# Side-chain substitutions in a minibinder against a Streptomyces carrier domain

The target, a carrier domain-containing protein from Streptomyces (possibly just one domain): MNEINSVEDLCALIQSRITWARGEEPQTLAPDTPLLESGLLDSLAIMEIVAALDKQAGVELPETEIVAANFRTPLALWAVVQAAPRGAQA

The starting 94-residue minibinder: SEEELFKRYVELFRELARKGKLKLLKLALREAVLRYRNNPETLVEILKEAYKEMTREEIRVVPVVMGYVIFELSGGPPLEDYGFLPEYEKMVNQ

The predicted pose of the binder on its target:
Amino acid sequence: MNEINSVEDLCALIQSRITWARGEEPQTLAPDTPLLESGLLDSLAIMEIVAALDKQAGVELPETEIVAANFRTPLALWAVVQAAPRGAQA
Amino acid sequence: SEEELFKRYVELFRELARKGKLKLLKLALREAVLRYRNNPETLVEILKEAYKEMTREEIRVVPVVMGYVIFELSGGPPLEDYGFLPEYEKMVNQ
Repeated sequence: MNEINSVEDLCALIQSRITWARGEEPQTLAPDTPLLESGLLDSLAIMEIVAALDKQAGVELPETEIVAANFRTPLALWAVVQAAPRGAQA
Repeated sequence: SEEELFKRYVELFRELARKGKLKLLKLALREAVLRYRNNPETLVEILKEAYKEMTREEIRVVPVVMGYVIFELSGGPPLEDYGFLPEYEKMVNQ
């Protein structure tokens, strides 16, 4: 289980879910990297990231927070992750 | 590619159904219905492939959740926690 303790950890998780062009090196993501406007994420990747947050970090995002605005950049998603319930008492 | 996309959906649906993540499963199925609205037979094939490695009880969860997806997409009110999946809850809580 990979805990998400920083926005950099979140960037790595997001990077792992992006489909990179053939022969292209994966881009290192910054907290302000545009994810949707750039075309790096699509709706399926968003759902895969949501599932990975739950599986790998125990972070269950509320359904109401699974919206495009919160996936525009890693920093935007990080704010939601920090506010989301984790398995803190577990 | 279409083959890669197919595999990604299969893995996502299996994971969410097996883990009992009904709210996430509903969102993922809703997204897939919208993506394949003009080619629904592809979604059917994805679900058939996902079912191959699922138990009978896990397979039953998907049609129940899909029913709520279709209800919502047909203009039904958005229900907050999808706690109206009583057949699944009964199966899990036995």

The site is mostly helical, with hydrophobic Leu44, Met47 and Val50 among acidic residues. From binder helix 1, Leu5, Arg8 and Tyr9 meet target Leu44, Leu12 meets Met47, and Glu15 meets Lys55. From helix 2, Leu24 rests against target Val50 and Leu27 against Met47 and Glu63, while Glu31 and Arg35 hydrogen-bond to Ser43. Binder Arg8, Lys21, Lys26 and Arg35 form salt bridges with target Glu48, Asp54, Glu63 and Asp42, respectively.

All structures here are modeled, so read every effect on binding as a prediction, not a measurement.

## Glu31Arg and Tyr82Ala

Q: What follows from reversing a charge on helix 2 and trimming a loop aromatic?

A: The pair is predicted to be neutral, and the parent stays. Arg31 keeps the hydrogen bond to target Ser43 and shifts its packing to Met47, suggesting that this bond can accommodate either charge. Neither residue at 82 steadily contacts the target.

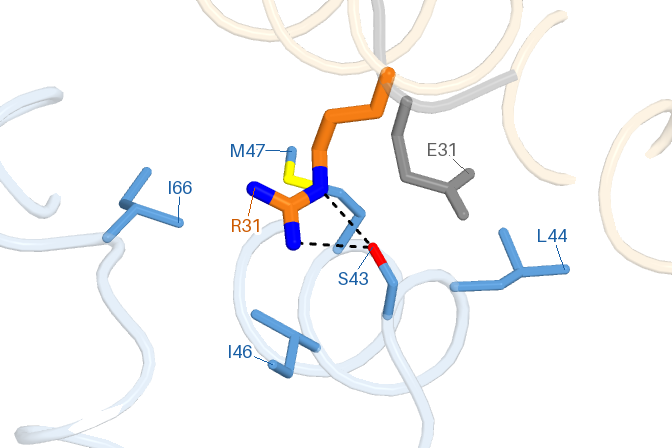
Glu31Arg near target Ser43 and Met47, with the old side chain gray, the new one orange and target residues blue. Each close-up shows one of several predicted models, with close polar atoms joined by dashes; some don't hold up in repeat predictions, and the text doesn't count them.

## Leu24Asp and Arg35Leu

Q: What if helix 2 gains an acid and loses a base?

A: The variant comes out far behind in the prediction, with no reliable placement. Burying aspartate beside target Val50 would probably be costly, and leucine cannot reproduce Arg35's bonds to target Asp42 and Ser43.

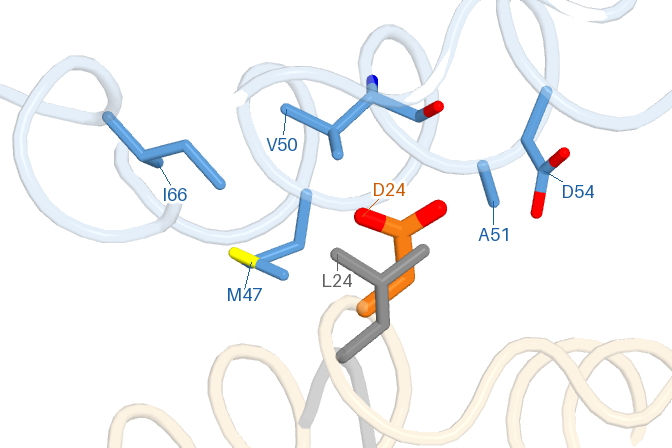
Leu24Asp laid onto the parent's pose, near target Val50 and Asp54.

## Leu5Ala and Glu31Asp

Q: How does shortening a side chain on each of helices 1 and 2 play out?

A: It is predicted to be strongly beneficial, and this variant becomes the parent. Ala5 only grazes target Leu44, while Asp31 keeps the Ser43 hydrogen bond. Binder Leu24 gains contact with Asp54, and Leu12 loosens from Met47. A shorter acid may sacrifice less flexibility in bonding, but the contacts do not clearly explain the gain.

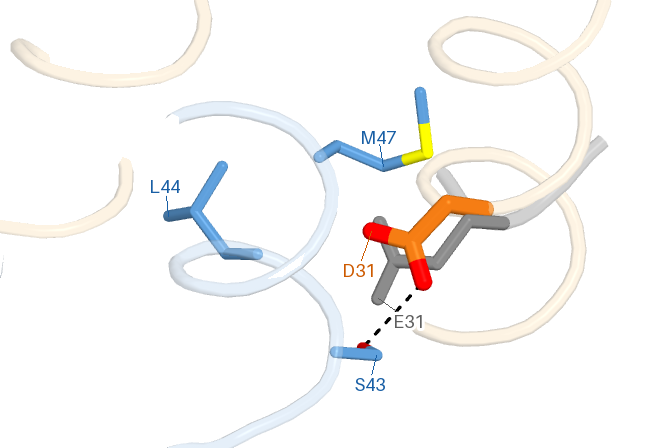
Glu31Asp beside target Ser43, Leu44 and Met47.

## Arg8Ala and Leu12Lys

Q: Suppose a positive charge moves one turn along helix 1?

A: The predicted effect is strongly deleterious, and the pose becomes uncertain. Alanine cannot replace Arg8's contacts with target Thr19, Leu44 and Glu48. Lysine brings charge where Leu12 brushes a largely nonpolar patch.

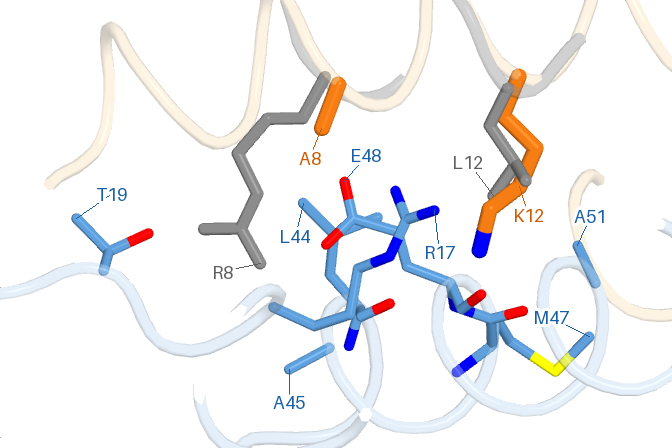
Arg8Ala and Leu12Lys laid onto the parent's pose, near target Thr19, Leu44 and Glu48.

## Leu12Lys and Glu15Ser

Q: And if that lysine comes with serine at 15?

A: This variant falls far behind in the prediction, without a dependable pose. Serine cannot form the parent's salt bridge from Glu15 to target Lys55, so Lys12 need not be solely responsible.

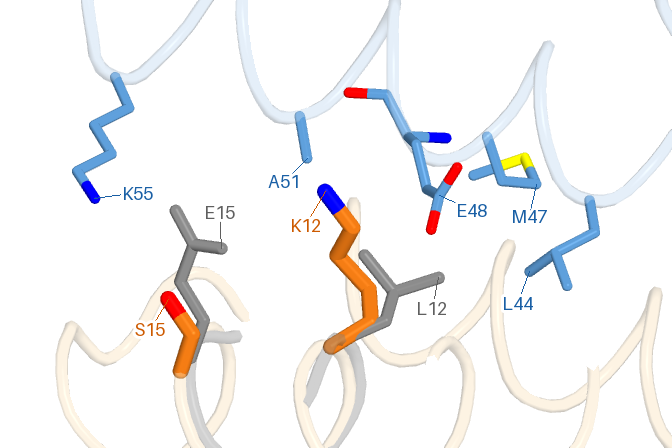
Leu12Lys and Glu15Ser overlaid on the parent's pose, near target Glu48 and Lys55.

## Leu12Phe and Leu24Phe

Q: What happens when two leucines become aromatic?

A: The pair is predicted to be highly deleterious, and no trustworthy complex emerges. Leu24 lies against target Val50 and Asp54, and Leu12 skims the same helix. Rigid rings may be too bulky at either position.

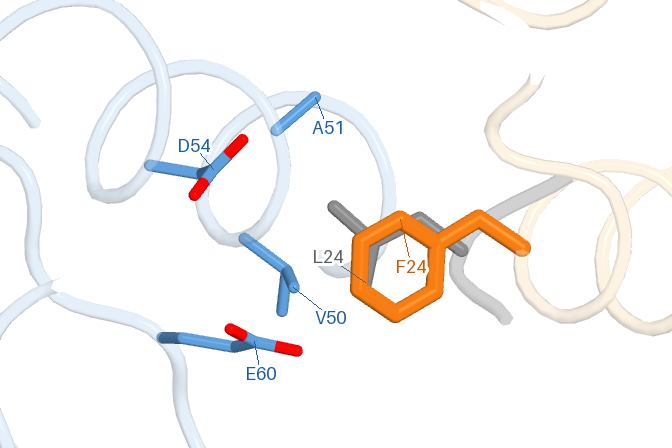
Leu24Phe overlaid on the parent's pose, near target Val50, Ala51 and Asp54.

## Lys19Arg and Leu24Ile

Q: What do conservative substitutions on helices 1 and 2 achieve?

A: The variant comes out ahead in the prediction and becomes the parent. Lys19 has no steady partner, whereas Arg19 forms a salt bridge with target Asp54 and lies against Lys55. Ile24 keeps the Asp54 contact but loses Val50, and binder Asp31 gains Met47. Arginine's reach plausibly helps, though its effect is not isolated.

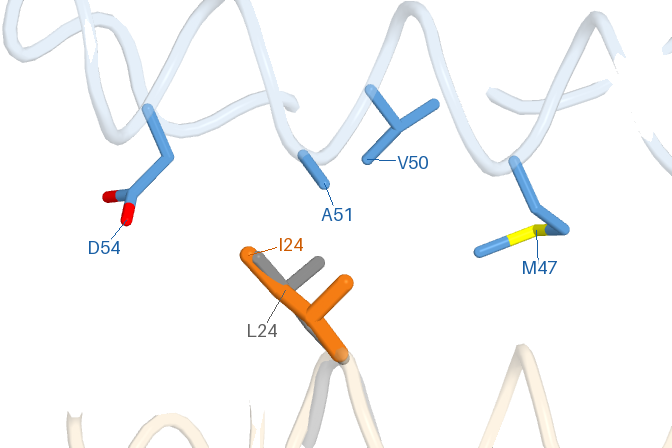
Leu24Ile beside target Val50 and Asp54.

## Arg8Lys and Arg19Lys

Q: What if two helix 1 arginines become lysines?

A: The prediction puts this variant far behind. Lys8 keeps Arg8's contacts and adds a hydrogen bond to target Thr19. Lys19, however, loses the Asp54 bridge and sits near the like charge of target Lys55, which makes it the likelier cause.

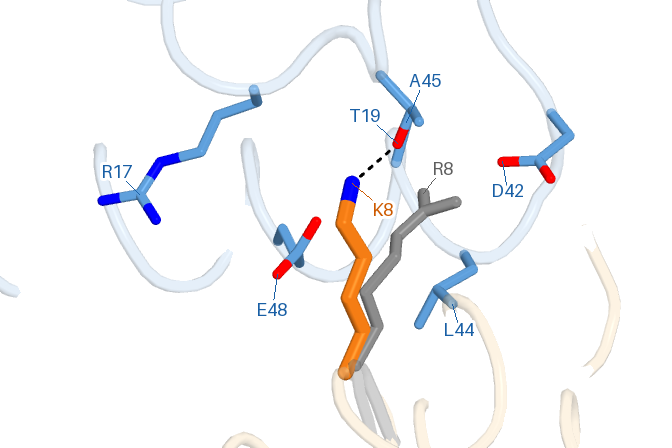
Arg8Lys beside target Thr19, Leu44 and Glu48.

## Tyr9Ser and Asp31Thr

Q: How do small hydroxyl side chains fare at 9 and 31?

A: Together they are predicted to be strongly deleterious. Ser9 hardly reaches target Leu44, which the tyrosine covers. Thr31 still touches Ser43 and Met47 but lacks the hydrogen bond. Either loss could matter.

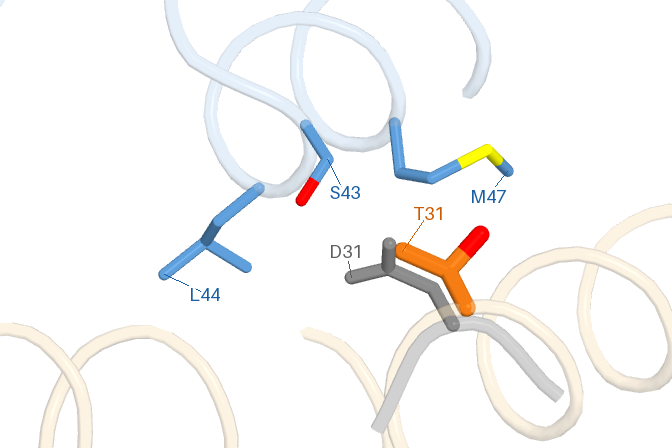
Asp31Thr beside target Ser43 and Met47.

## Leu12Tyr and Arg19Gln

Q: What about a ring and an amide on helix 1?

A: The variant lands far behind in the prediction and cannot be placed reliably. Tyrosine may crowd target Glu48, which Leu12 now contacts, and uncharged glutamine cannot form the salt bridge to Asp54.

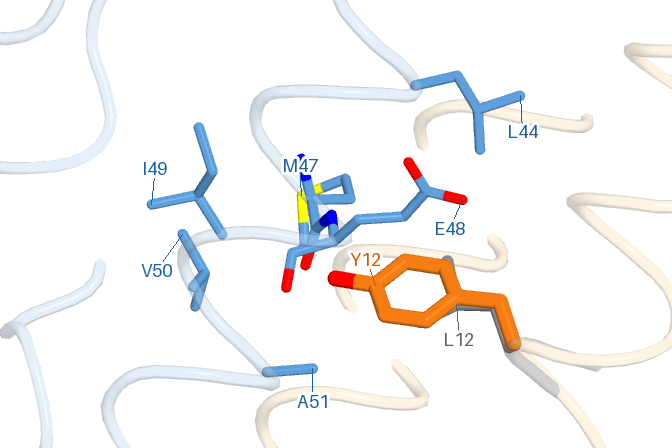
Leu12Tyr laid onto the parent's pose, near target Met47, Glu48 and Ala51.

## Asp31Glu and Val64Glu

Q: Suppose glutamate returns at 31 and also enters helix 4?

A: This comes out behind in the prediction. Glu31 only brushes target Ser43 and Met47, without the hydrogen bond, although binder Ala28 gains contact with Met47. Glutamate does make that bond in the starting design, so length alone is an incomplete explanation. Position 64 has no steady target contact but might affect the fold.

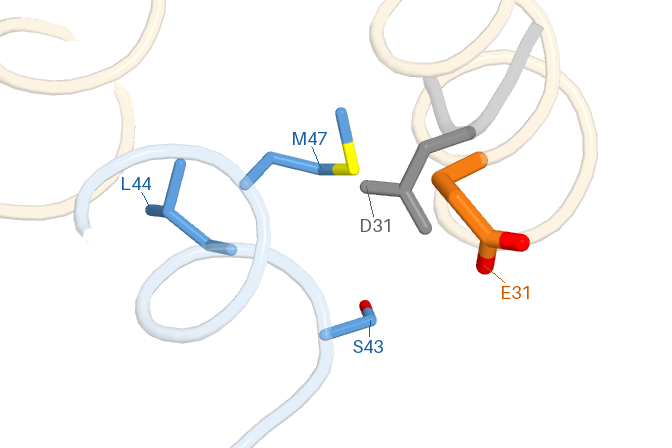
Asp31Glu beside target Ser43 and Met47.

## Tyr9Asp and Leu27Phe

Q: What if helix 1 loses a ring and helix 2 gains one?

A: A strongly deleterious effect is predicted, with the pose unresolved. Aspartate seems a poor partner for hydrophobic target Leu44, and phenylalanine may not fit Leu27's place against Met47 and Glu63.

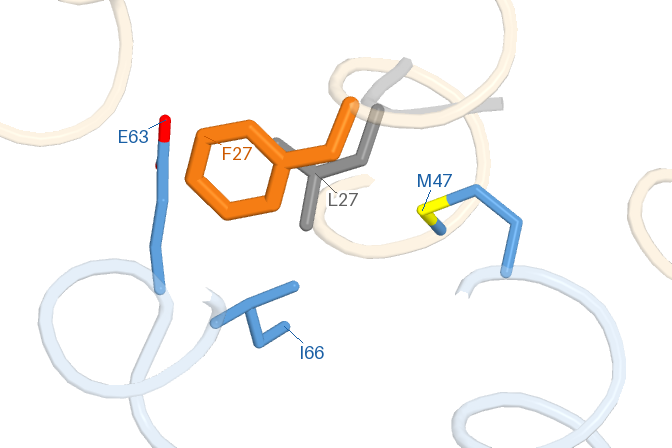
Leu27Phe overlaid on the parent's pose, near target Met47, Glu63 and Ile66.

## Leu12Glu and Ala28Val

Q: How does an acid at 12 combine with a branched residue on helix 2?

A: The variant trails far behind in the prediction and has no credible pose. Glu12 could repel target Glu48, while valine adds bulk where Ala28 just reaches Met47.

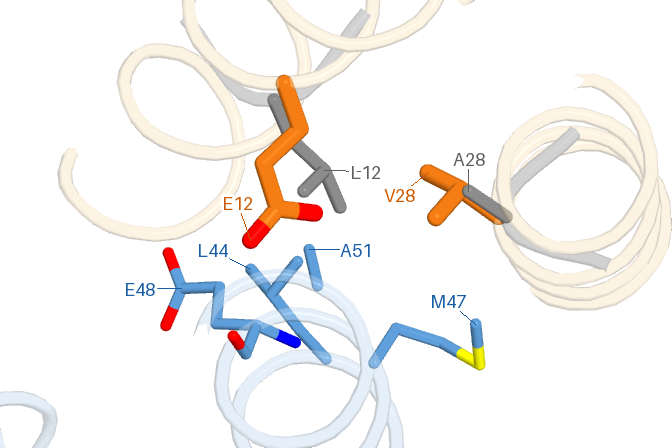
Leu12Glu and Ala28Val laid onto the parent's pose, near target Met47 and Glu48.

## Leu12Lys and Ala28Val

Q: And with the opposite charge at 12?

A: This too is predicted to be strongly deleterious, though a pose is retained. Lys12 touches target Glu48 without forming a salt bridge, Val28 settles against Met47, and binder Arg35 loses its bridge to Asp42. The added bulk may shift helix 2.

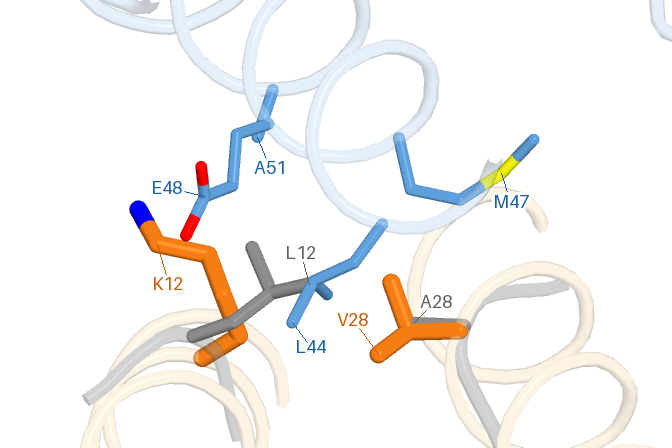
Leu12Lys and Ala28Val beside target Met47 and Glu48.

## Leu27Pro and Arg35Val

Q: What do proline and valine do in helix 2?

A: They leave the variant far behind in the prediction, its placement uncertain. Proline probably distorts the helix where Leu27 meets target Met47 and Glu63, and valine cannot replace the bonds to Asp42 and Ser43.

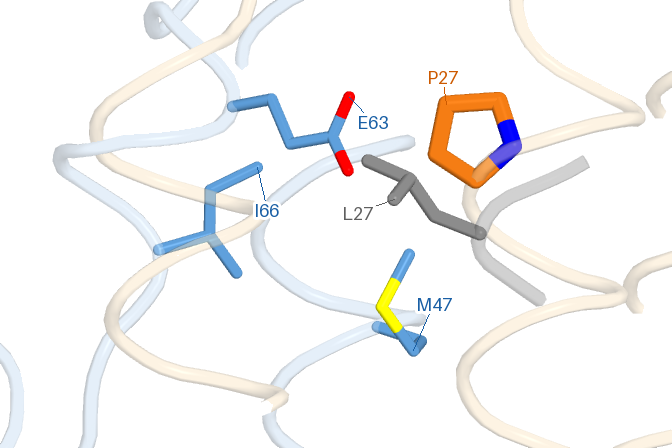
Leu27Pro overlaid on the parent's pose, near target Met47 and Glu63.

## Arg8Tyr and Arg35Asn

Q: What if uncharged polar residues replace two arginines?

A: The pair is predicted to be highly deleterious, with no convincing pose. Neither newcomer can form a salt bridge, so giving up the links to target Glu48 and Asp42 is a plausible cause.

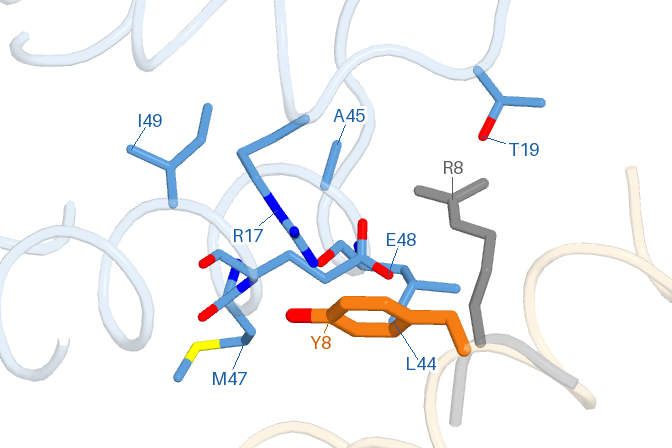
Arg8Tyr laid onto the parent's pose, near target Leu44 and Glu48.

## Leu5Ala, Lys19Arg, Leu24Ile and Glu31Asp together

The best design carries these four substitutions and comes out far ahead of the start in the prediction. Its interface is modeled with confidence, although binder Glu72 and Glu80 lie near the like charge of target Glu63.

Its sequence: SEEEAFKRYVELFRELARRGKLKILKLALRDAVLRYRNNPETLVEILKEAYKEMTREEIRVVPVVMGYVIFELSGGPPLEDYGFLPEYEKMVNQ

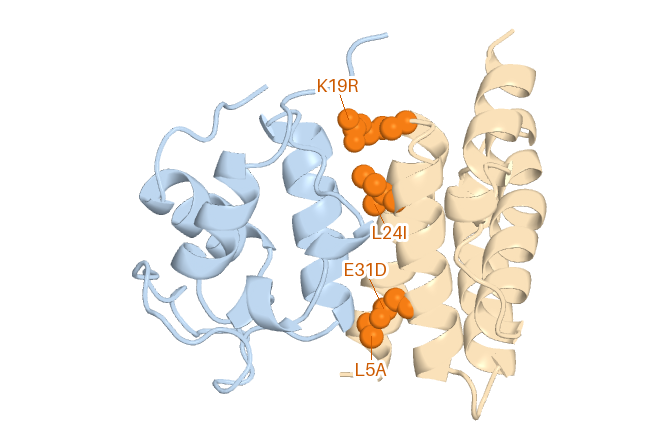
The final complex, with the target pale blue, the binder pale orange and side chains that differ from the start as orange spheres.

## What this target wants

The predictions favor positive binder residues facing the target's acids: Arg8 at Glu48, Arg19 and Lys21 at Asp54, Lys26 at Glu63, and Arg35 at Asp42. They also favor a hydrogen bond from position 31 to target Ser43, supplied by aspartate in the best design. Packing comes from Tyr9 against target Leu44 and from medium-sized aliphatic side chains at 12, 24 and 27, while alanine suffices at 5.

Because substitutions come in pairs, cautions about single positions are tentative. The predictions disfavor replacing the interface arginines, shrinking Tyr9, or introducing charge or rings at 12, aspartate or phenylalanine at 24, proline or phenylalanine at 27, or valine at 28.